# Designing a minibinder against a two-component regulator

A phenylalanine on a surface loop, with a pair of aspartates just after it, marks this site on a two-component regulator protein from Magnetospirillum gryphiswaldense. The binder is a 64-residue miniprotein. Every structure and effect described here comes from a model's calculations, and none is measured.

Target sequence, possibly one domain of the protein: MLNRKTIPVLLVEDNDADAGLVEYSLHDSTSVHFPVTRCRSLTEAQSALRRNEVFDIALLDLSLPDSAGAETVKRMRSVAPDMPIIILTGFDDPEFAEQMLNLGAQDYLVKGEADTATISRAIRYAITRMQLASEREKHAREVERLIKEANAANDRFC

Starting binder: PSLSYRERGSPLWRRAMERFKAMLRRAGLLGPEDVERVRRKLKAYLGVDVSEEEARRVIEEAKQ

Modelled complex:
């Protein structure tokens, strides 16, 4: 209650009206502080990430001046391999949504249907799920490494 | 990509196009000033590069 968690958001959206609605929804949140950095193109967003600006999540439109559709998700992932990505778009098509999730987006939200509570919850769940998946993968690799080292030590005594 | 299996005229293509036109109506992307934005969205969501003329036809279809 005393301190709001701060979640820095990268918003990639070239339409001023759409960006304004998202920014308003996130500023309307009372439980979490969402400082928003808006980029108008994928190139601008990639530059911010390469300059070590820190974001906990990206909200990504797929109709950008310099990138479109699935390629946008792939290009964002290439510069931010561990950052959660939520697609926020006007296209309400379940099969397209499934395709984007299969490419590694953490969620797919339709503009105009997602209110403040929905966006805030989706952000928190995407971050938590990504963190848990990363921790499980890290631990699995560490266990596998230790098994490999133990097997190598046994082979030397034979 | 998976949208390549949505060949023009297929049932999947027709459903995606109807949802695309519904998006244009909800967003108010129905005027001649919107042609380039509609072209970008056709590429983004349906995977097609179209002419300005074809984009105008899609806009007209979305109106009715």

At the start, binder Phe20, Met23 and Tyr45 gather around that phenylalanine, target Phe91. Binder Arg6 and Arg19 form salt bridges with target Asp93, and binder Arg40 with target Asp14. Each mutant is made from the best design so far, called the current lead, and compared with it.

## L12S

Problem: What happens when Leu12, in the binder's first helix, becomes serine?

Solution: Predicted affinity increases. The leucine only grazes target Glu95, whereas the serine hydrogen-bonds to it. A small hydroxyl group plausibly suits this acidic neighbor better than a hydrocarbon does. Binder Tyr45 loses contact with target Ser63, but the net effect is favorable, and L12S becomes the current lead.

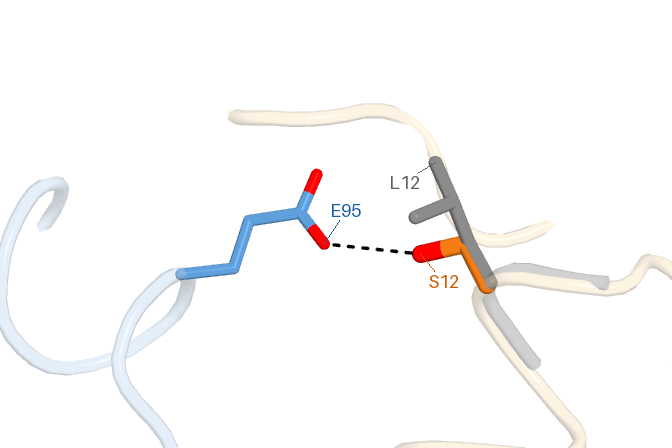
L12S beside target Glu95, with the old side chain gray, the new one orange and target residues blue, as in all close-ups. Only one of the repeated predictions is pictured each time, with dashes for its possible hydrogen bonds; some don't hold up in repeat predictions, and the text doesn't count them.

## R19F

Problem: How does phenylalanine fare in place of Arg19, further along the first helix?

Solution: The modelled interaction gets much weaker. Arg19 lies against target Asp93 and Pro94 and forms a salt bridge with the aspartate. An aromatic ring offers no positive charge, which may be why the model cannot place this mutant reliably. The current lead keeps its arginine.

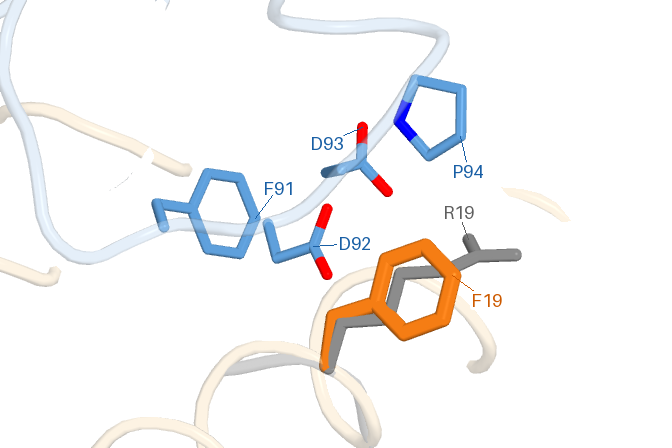
R19F laid onto the earlier pose, near target Phe91, Asp92, Asp93 and Pro94.

## A44E

Problem: What does glutamate do at Ala44, in the binder's second helix?

Solution: This mutant is far less likely to bind, by the model, and is set aside. The alanine's methyl group rests against target Ser63 and Ala68. With glutamate, no dependable binding pose emerges. A long, charged side chain probably has trouble fitting where the helix comes so close to the target.

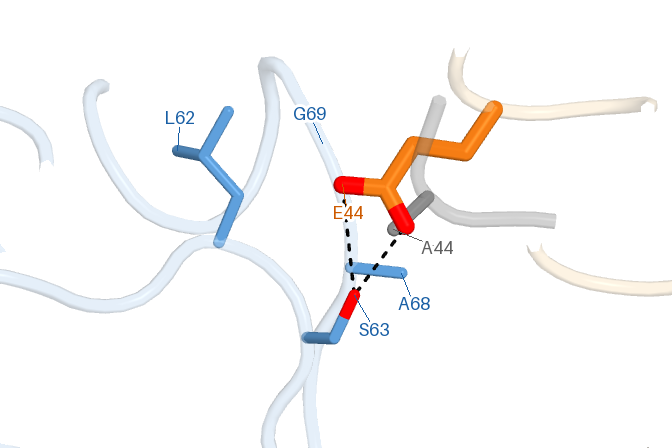
A44E with target Leu62, Ser63, Ala68 and Gly69.

## R40I

Problem: What follows from changing Arg40, a turn earlier in that helix, to isoleucine?

Solution: Predicted binding is much weaker, so Arg40 stays. The arginine forms a salt bridge with target Asp14 and lies along Leu64 and Pro65. Isoleucine, shorter and uncharged, keeps none of this and merely brushes target Ser63.

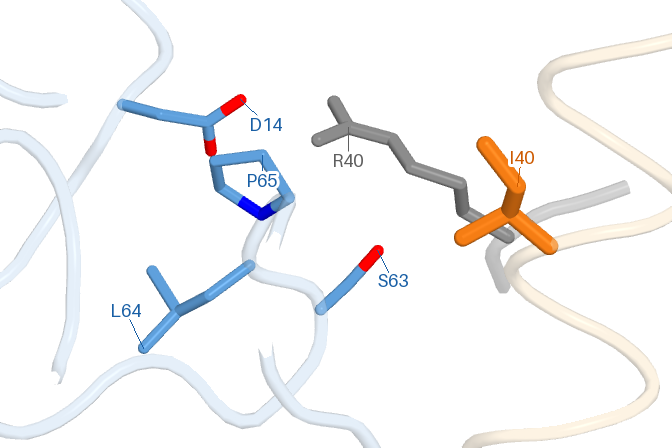
R40I with target Asp14, Ser63, Leu64 and Pro65.

## R40Y

Problem: How does tyrosine perform at the same position?

Solution: Predicted affinity decreases sharply, and the mutation is dropped. The tyrosine settles against target Ser67 and Ala68, giving up the Asp14 salt bridge, and the binder shifts.

Binder Arg19 gains contact with target Phe91 and Asp92 but leaves Pro94. Binder Arg26 reaches target Lys111 but loses its hydrogen bond to the Gly90 backbone, and binder Ala44 parts from target Ser63. The new contacts evidently do not repay the losses.

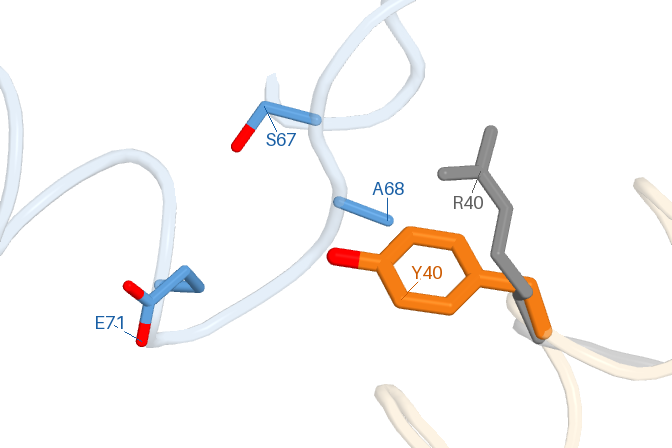
R40Y near target Ser67, Ala68 and Glu71, with the old binder laid onto the new pose.

## A16R

Problem: What is the effect of arginine at Ala16, in the first helix?

Solution: The mutation is expected to hurt badly and is not kept. Alanine makes only glancing contact with target Phe91 and Asp93, while arginine forms a salt bridge with Asp93. That seemingly attractive contact does not explain the result. Crowding is one possibility, since binder Arg6 and Arg19 already engage the same aspartate.

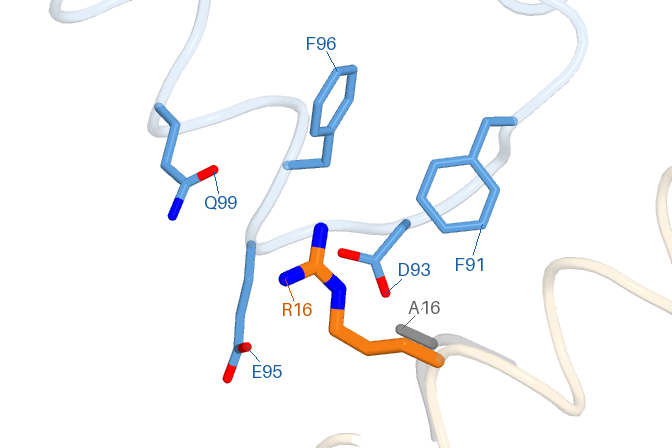
A16R with target Phe91, Asp93, Glu95, Phe96 and Gln99.

## R40E

Problem: What happens when binder Arg40 becomes glutamate?

Solution: The modelled interaction weakens greatly, leaving the current lead unchanged. The arginine's salt bridge needs a positive charge opposite target Asp14, and glutamate supplies a negative one. The binder's placement becomes uncertain, probably through loss of that attraction, perhaps compounded by repulsion.

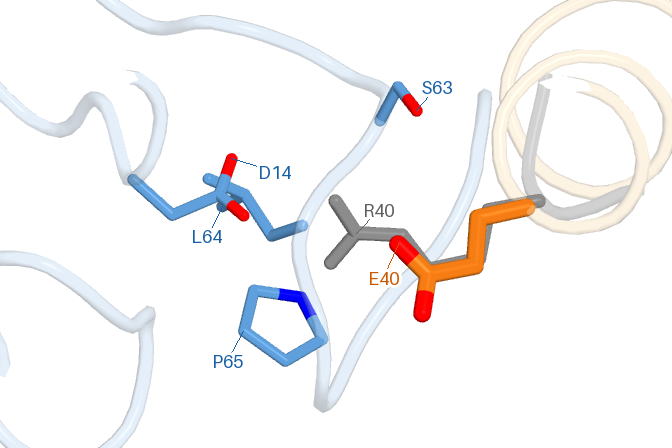
R40E laid onto the earlier pose, near target Asp14, Ser63, Leu64 and Pro65.

## A44L

Problem: How does the design respond to leucine in place of binder Ala44?

Solution: Predicted affinity decreases steeply, and alanine is retained. Where alanine sits against target Ser63 and Ala68, leucine leaves the model without a trustworthy pose. Because leucine is neutral, size offers a better shared explanation than charge for this result and that of A44E.

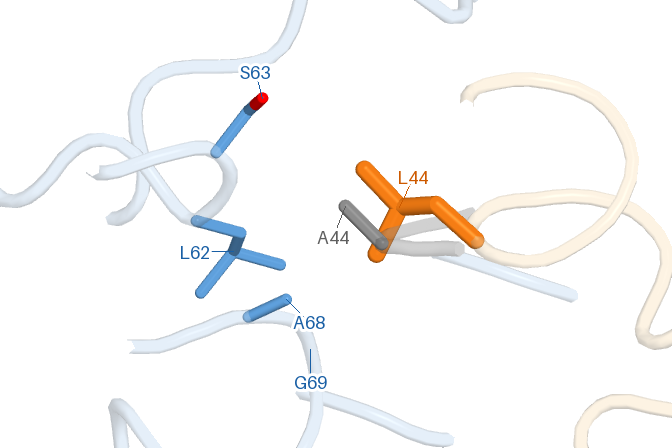
A44L with target Leu62, Ser63, Ala68 and Gly69.

## A44V

Problem: What does valine do at this position?

Solution: Predicted binding is far weaker, so Ala44 remains. Valine keeps the contacts with target Ser63 and Ala68 and adds Leu62. Binder Leu3 also meets target Ala70, and binder Arg40 hydrogen-bonds to target Ser63.

However, binder Ser12 loses its bond to target Glu95, binder Phe20 leaves target Phe91, and Arg40 leaves target Pro65. Even modest extra bulk here seems to disturb the fit across the interface.

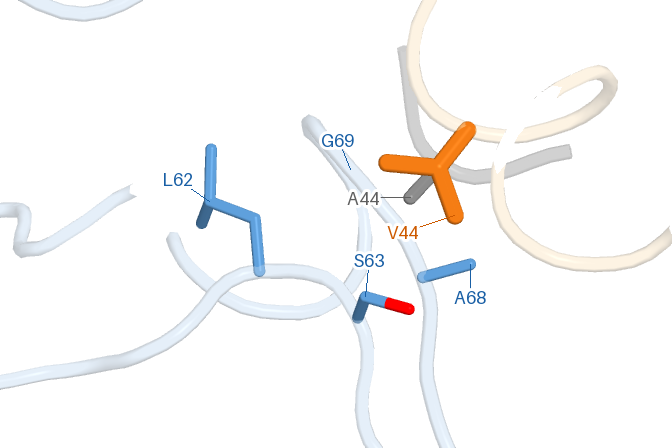
A44V with target Leu62, Ser63, Ala68 and Gly69.

## L3M

Problem: What comes of swapping Leu3, in the binder's N-terminal loop, for methionine?

Solution: Predicted affinity is essentially unchanged, and the current lead stands. Leucine rests on target Gln99, while the flexible methionine finds no lasting partner. This suggests that the leucine's contact contributes little.

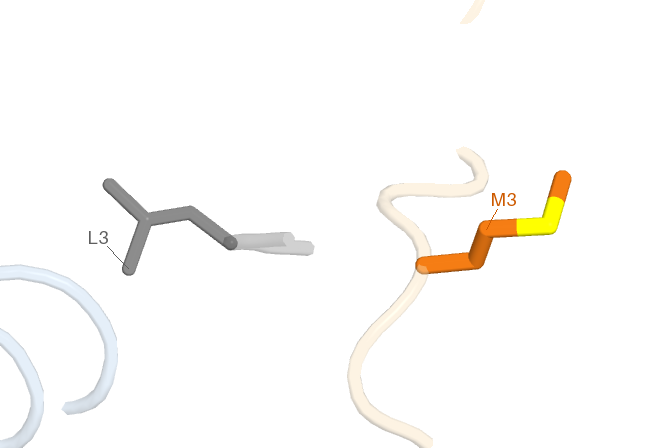
L3M with the old binder laid onto the new pose and no target residue close enough to draw.

## S4Y

Problem: How does tyrosine fare at the neighboring loop position, Ser4?

Solution: The modelled interaction stays about as strong, and the mutation is not adopted. Serine has no consistent contact with the target, and tyrosine only skims Gln99. The ring probably buries too little surface to matter.

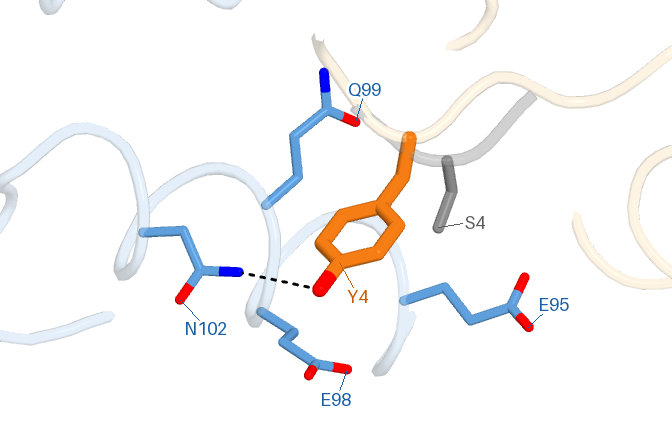
S4Y with target Glu95, Glu98, Gln99 and Asn102.

## R40L

Problem: What is the result of putting leucine at binder position 40?

Solution: By the model, this mutant is much less likely to bind, and it is discarded. Leucine has no stable target contact to replace the arginine's hold on Asp14, Leu64 and Pro65, and the binder moves.

Binder Arg19 now meets target Asp92 and hydrogen-bonds to its backbone, while binder Lys41 hydrogen-bonds to target Ser63. Meanwhile, binder Ser12, Arg19 and Ala44 lose target Glu95, Pro94 and Ser63, respectively. Every replacement tried at position 40 removes the positive charge, pointing to the Asp14 salt bridge as an anchor.

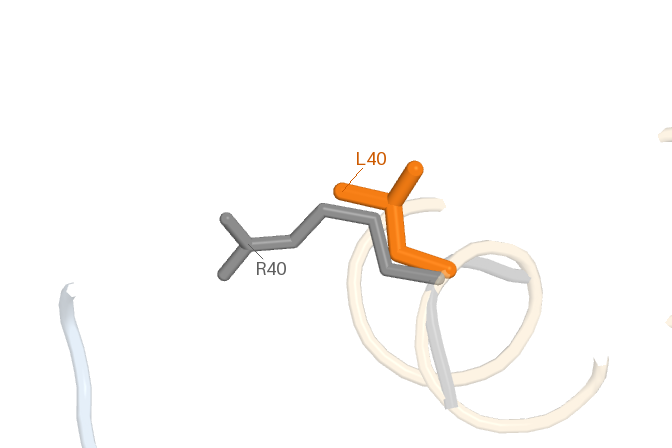
R40L with the old binder laid onto the new pose and no target residue close enough to draw.

## K41R

Problem: What happens when Lys41, in the second helix, becomes arginine?

Solution: Despite the conserved charge, predicted affinity decreases greatly, and lysine stays. Arginine presses against target Ser63, which lysine only brushes, while binder Arg19 loses contact with target Pro94. These small changes do not account for so large an effect.

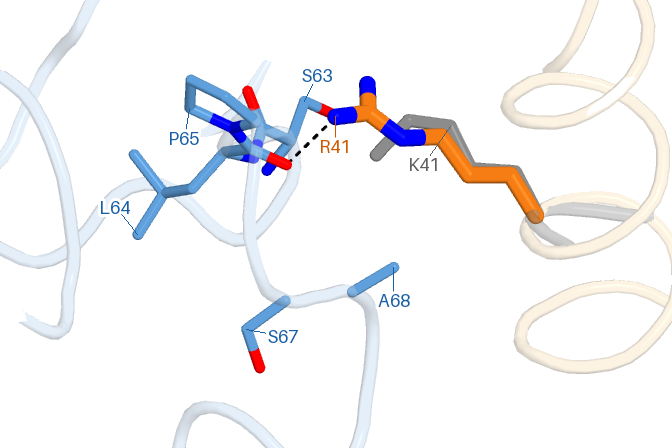
K41R near target Ser63, Leu64, Pro65, Ser67 and Ala68, with the old binder laid onto the new pose.

## R19I

Problem: How does isoleucine perform in place of binder Arg19?

Solution: This change is expected to hurt severely and is not carried forward. The model finds no convincing arrangement for the complex. Isoleucine might in principle mimic the arginine's packing on target Pro94, but it cannot form the salt bridge with Asp93.

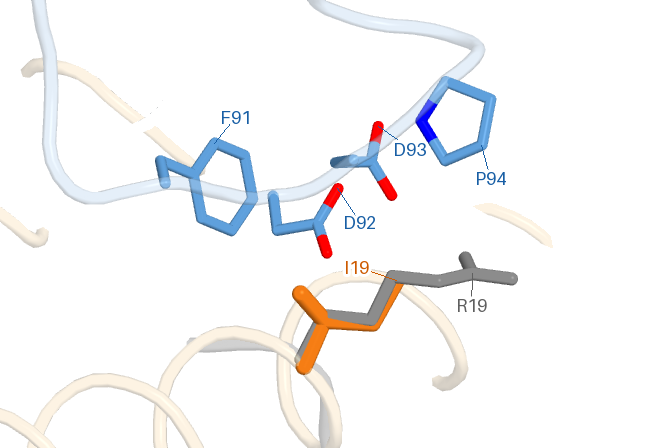
R19I laid onto the earlier pose, near target Phe91, Asp92, Asp93 and Pro94.

## R19W

Problem: What does tryptophan do at the same position?

Solution: The modelled interaction gets far weaker, so Arg19 is kept. No reliable pose replaces the one in which arginine meets target Asp93 and Pro94. Phenylalanine, isoleucine and tryptophan differ in size and shape yet fare alike, suggesting that the missing charge is their common problem.

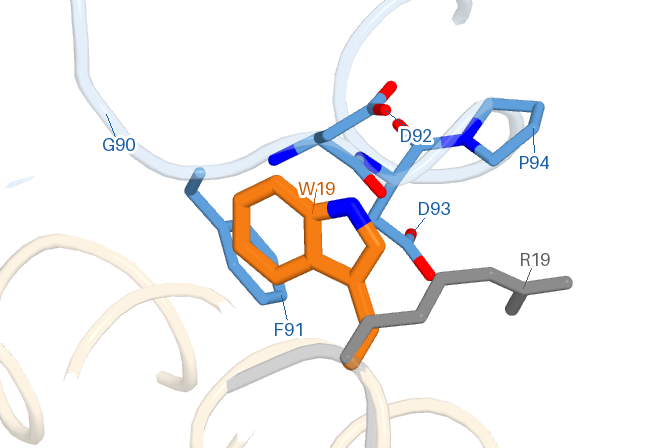
R19W laid onto the earlier pose, near target Gly90, Phe91, Asp92, Asp93 and Pro94.

## L3F

Problem: What follows from replacing binder Leu3 with phenylalanine?

Solution: Predicted binding is stronger. Leucine rests only on target Gln99, but phenylalanine also reaches Ala70, Met100 and Leu103, a hydrophobic patch on the target's helices. Binder Ser4 gains a backbone hydrogen bond to target Gln99 as well.

The broad, rigid ring appears to cover this patch and steady the loop in a way that neither leucine nor methionine does. L12S+L3F becomes the current lead.

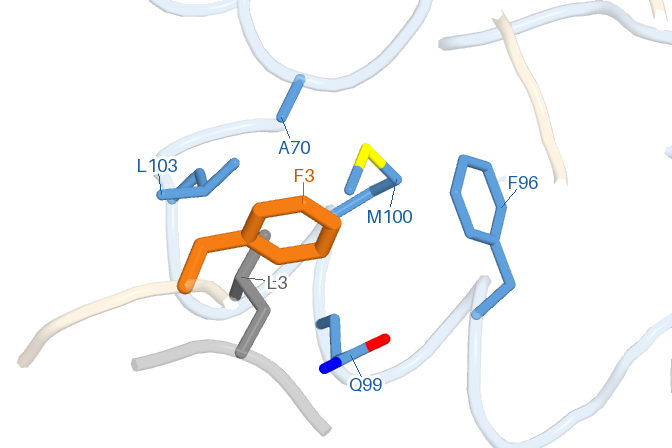
L3F with target Ala70, Phe96, Gln99, Met100 and Leu103.

## A16V

Problem: How does the design respond to valine at binder Ala16?

Solution: Predicted affinity decreases substantially, and the mutation is dropped. Like alanine, valine only grazes target Phe91 and Asp93. Elsewhere, binder Leu46 gains contact with target Phe91, but binder Phe3 loses target Ala70 and Met100, and Ser4 loses its backbone bond to target Gln99. Taken with A16R, this suggests that position 16 has little room for a larger side chain.

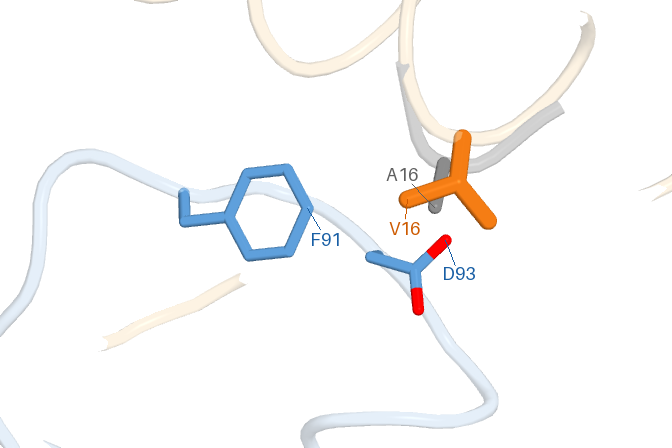
A16V with target Phe91 and Asp93.

## The resulting design

The best design overall is L12S+L3F. Its predicted binding is much stronger than the starting binder's, and the model is confident in its interface.

Final binder: PSFSYRERGSPSWRRAMERFKAMLRRAGLLGPEDVERVRRKLKAYLGVDVSEEEARRVIEEAKQ

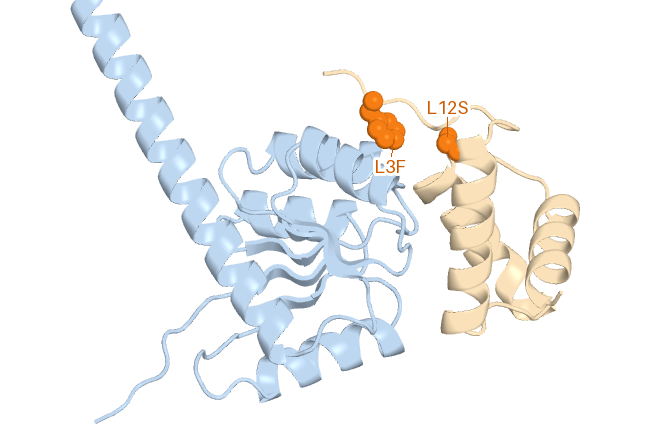
The whole final complex, with the target pale blue, the binder pale orange and the side chains that differ from the start as orange spheres.

## What this target wants from a binder

The predictions favor a nonpolar center supported by positive charges. Binder Phe20, Met23 and Tyr45 surround target Phe91, with Tyr45 also contacting Phe96 and hydrogen-bonding to Thr89. Binder Arg26 bonds to the target's Gly90 backbone, and binder Arg6 pairs with target Asp93 and Glu95. None of these positions is mutated here, so their importance is inferred from contacts alone.

The mutants support arginine at binder position 19, facing target Asp93, and at position 40, facing target Asp14. An aromatic ring is favored at position 3, against target Ala70, Gln99, Met100 and Leu103. Serine is preferred to leucine at position 12, although its bond to target Glu95 is not among the final model's main contacts.

The predictions argue against hydrophobic replacements for Arg19 or Arg40, an acidic residue at 40, larger side chains at Ala16 or Ala44, and arginine in place of Lys41. They favor an added contact only where the rest of the interface stays well seated.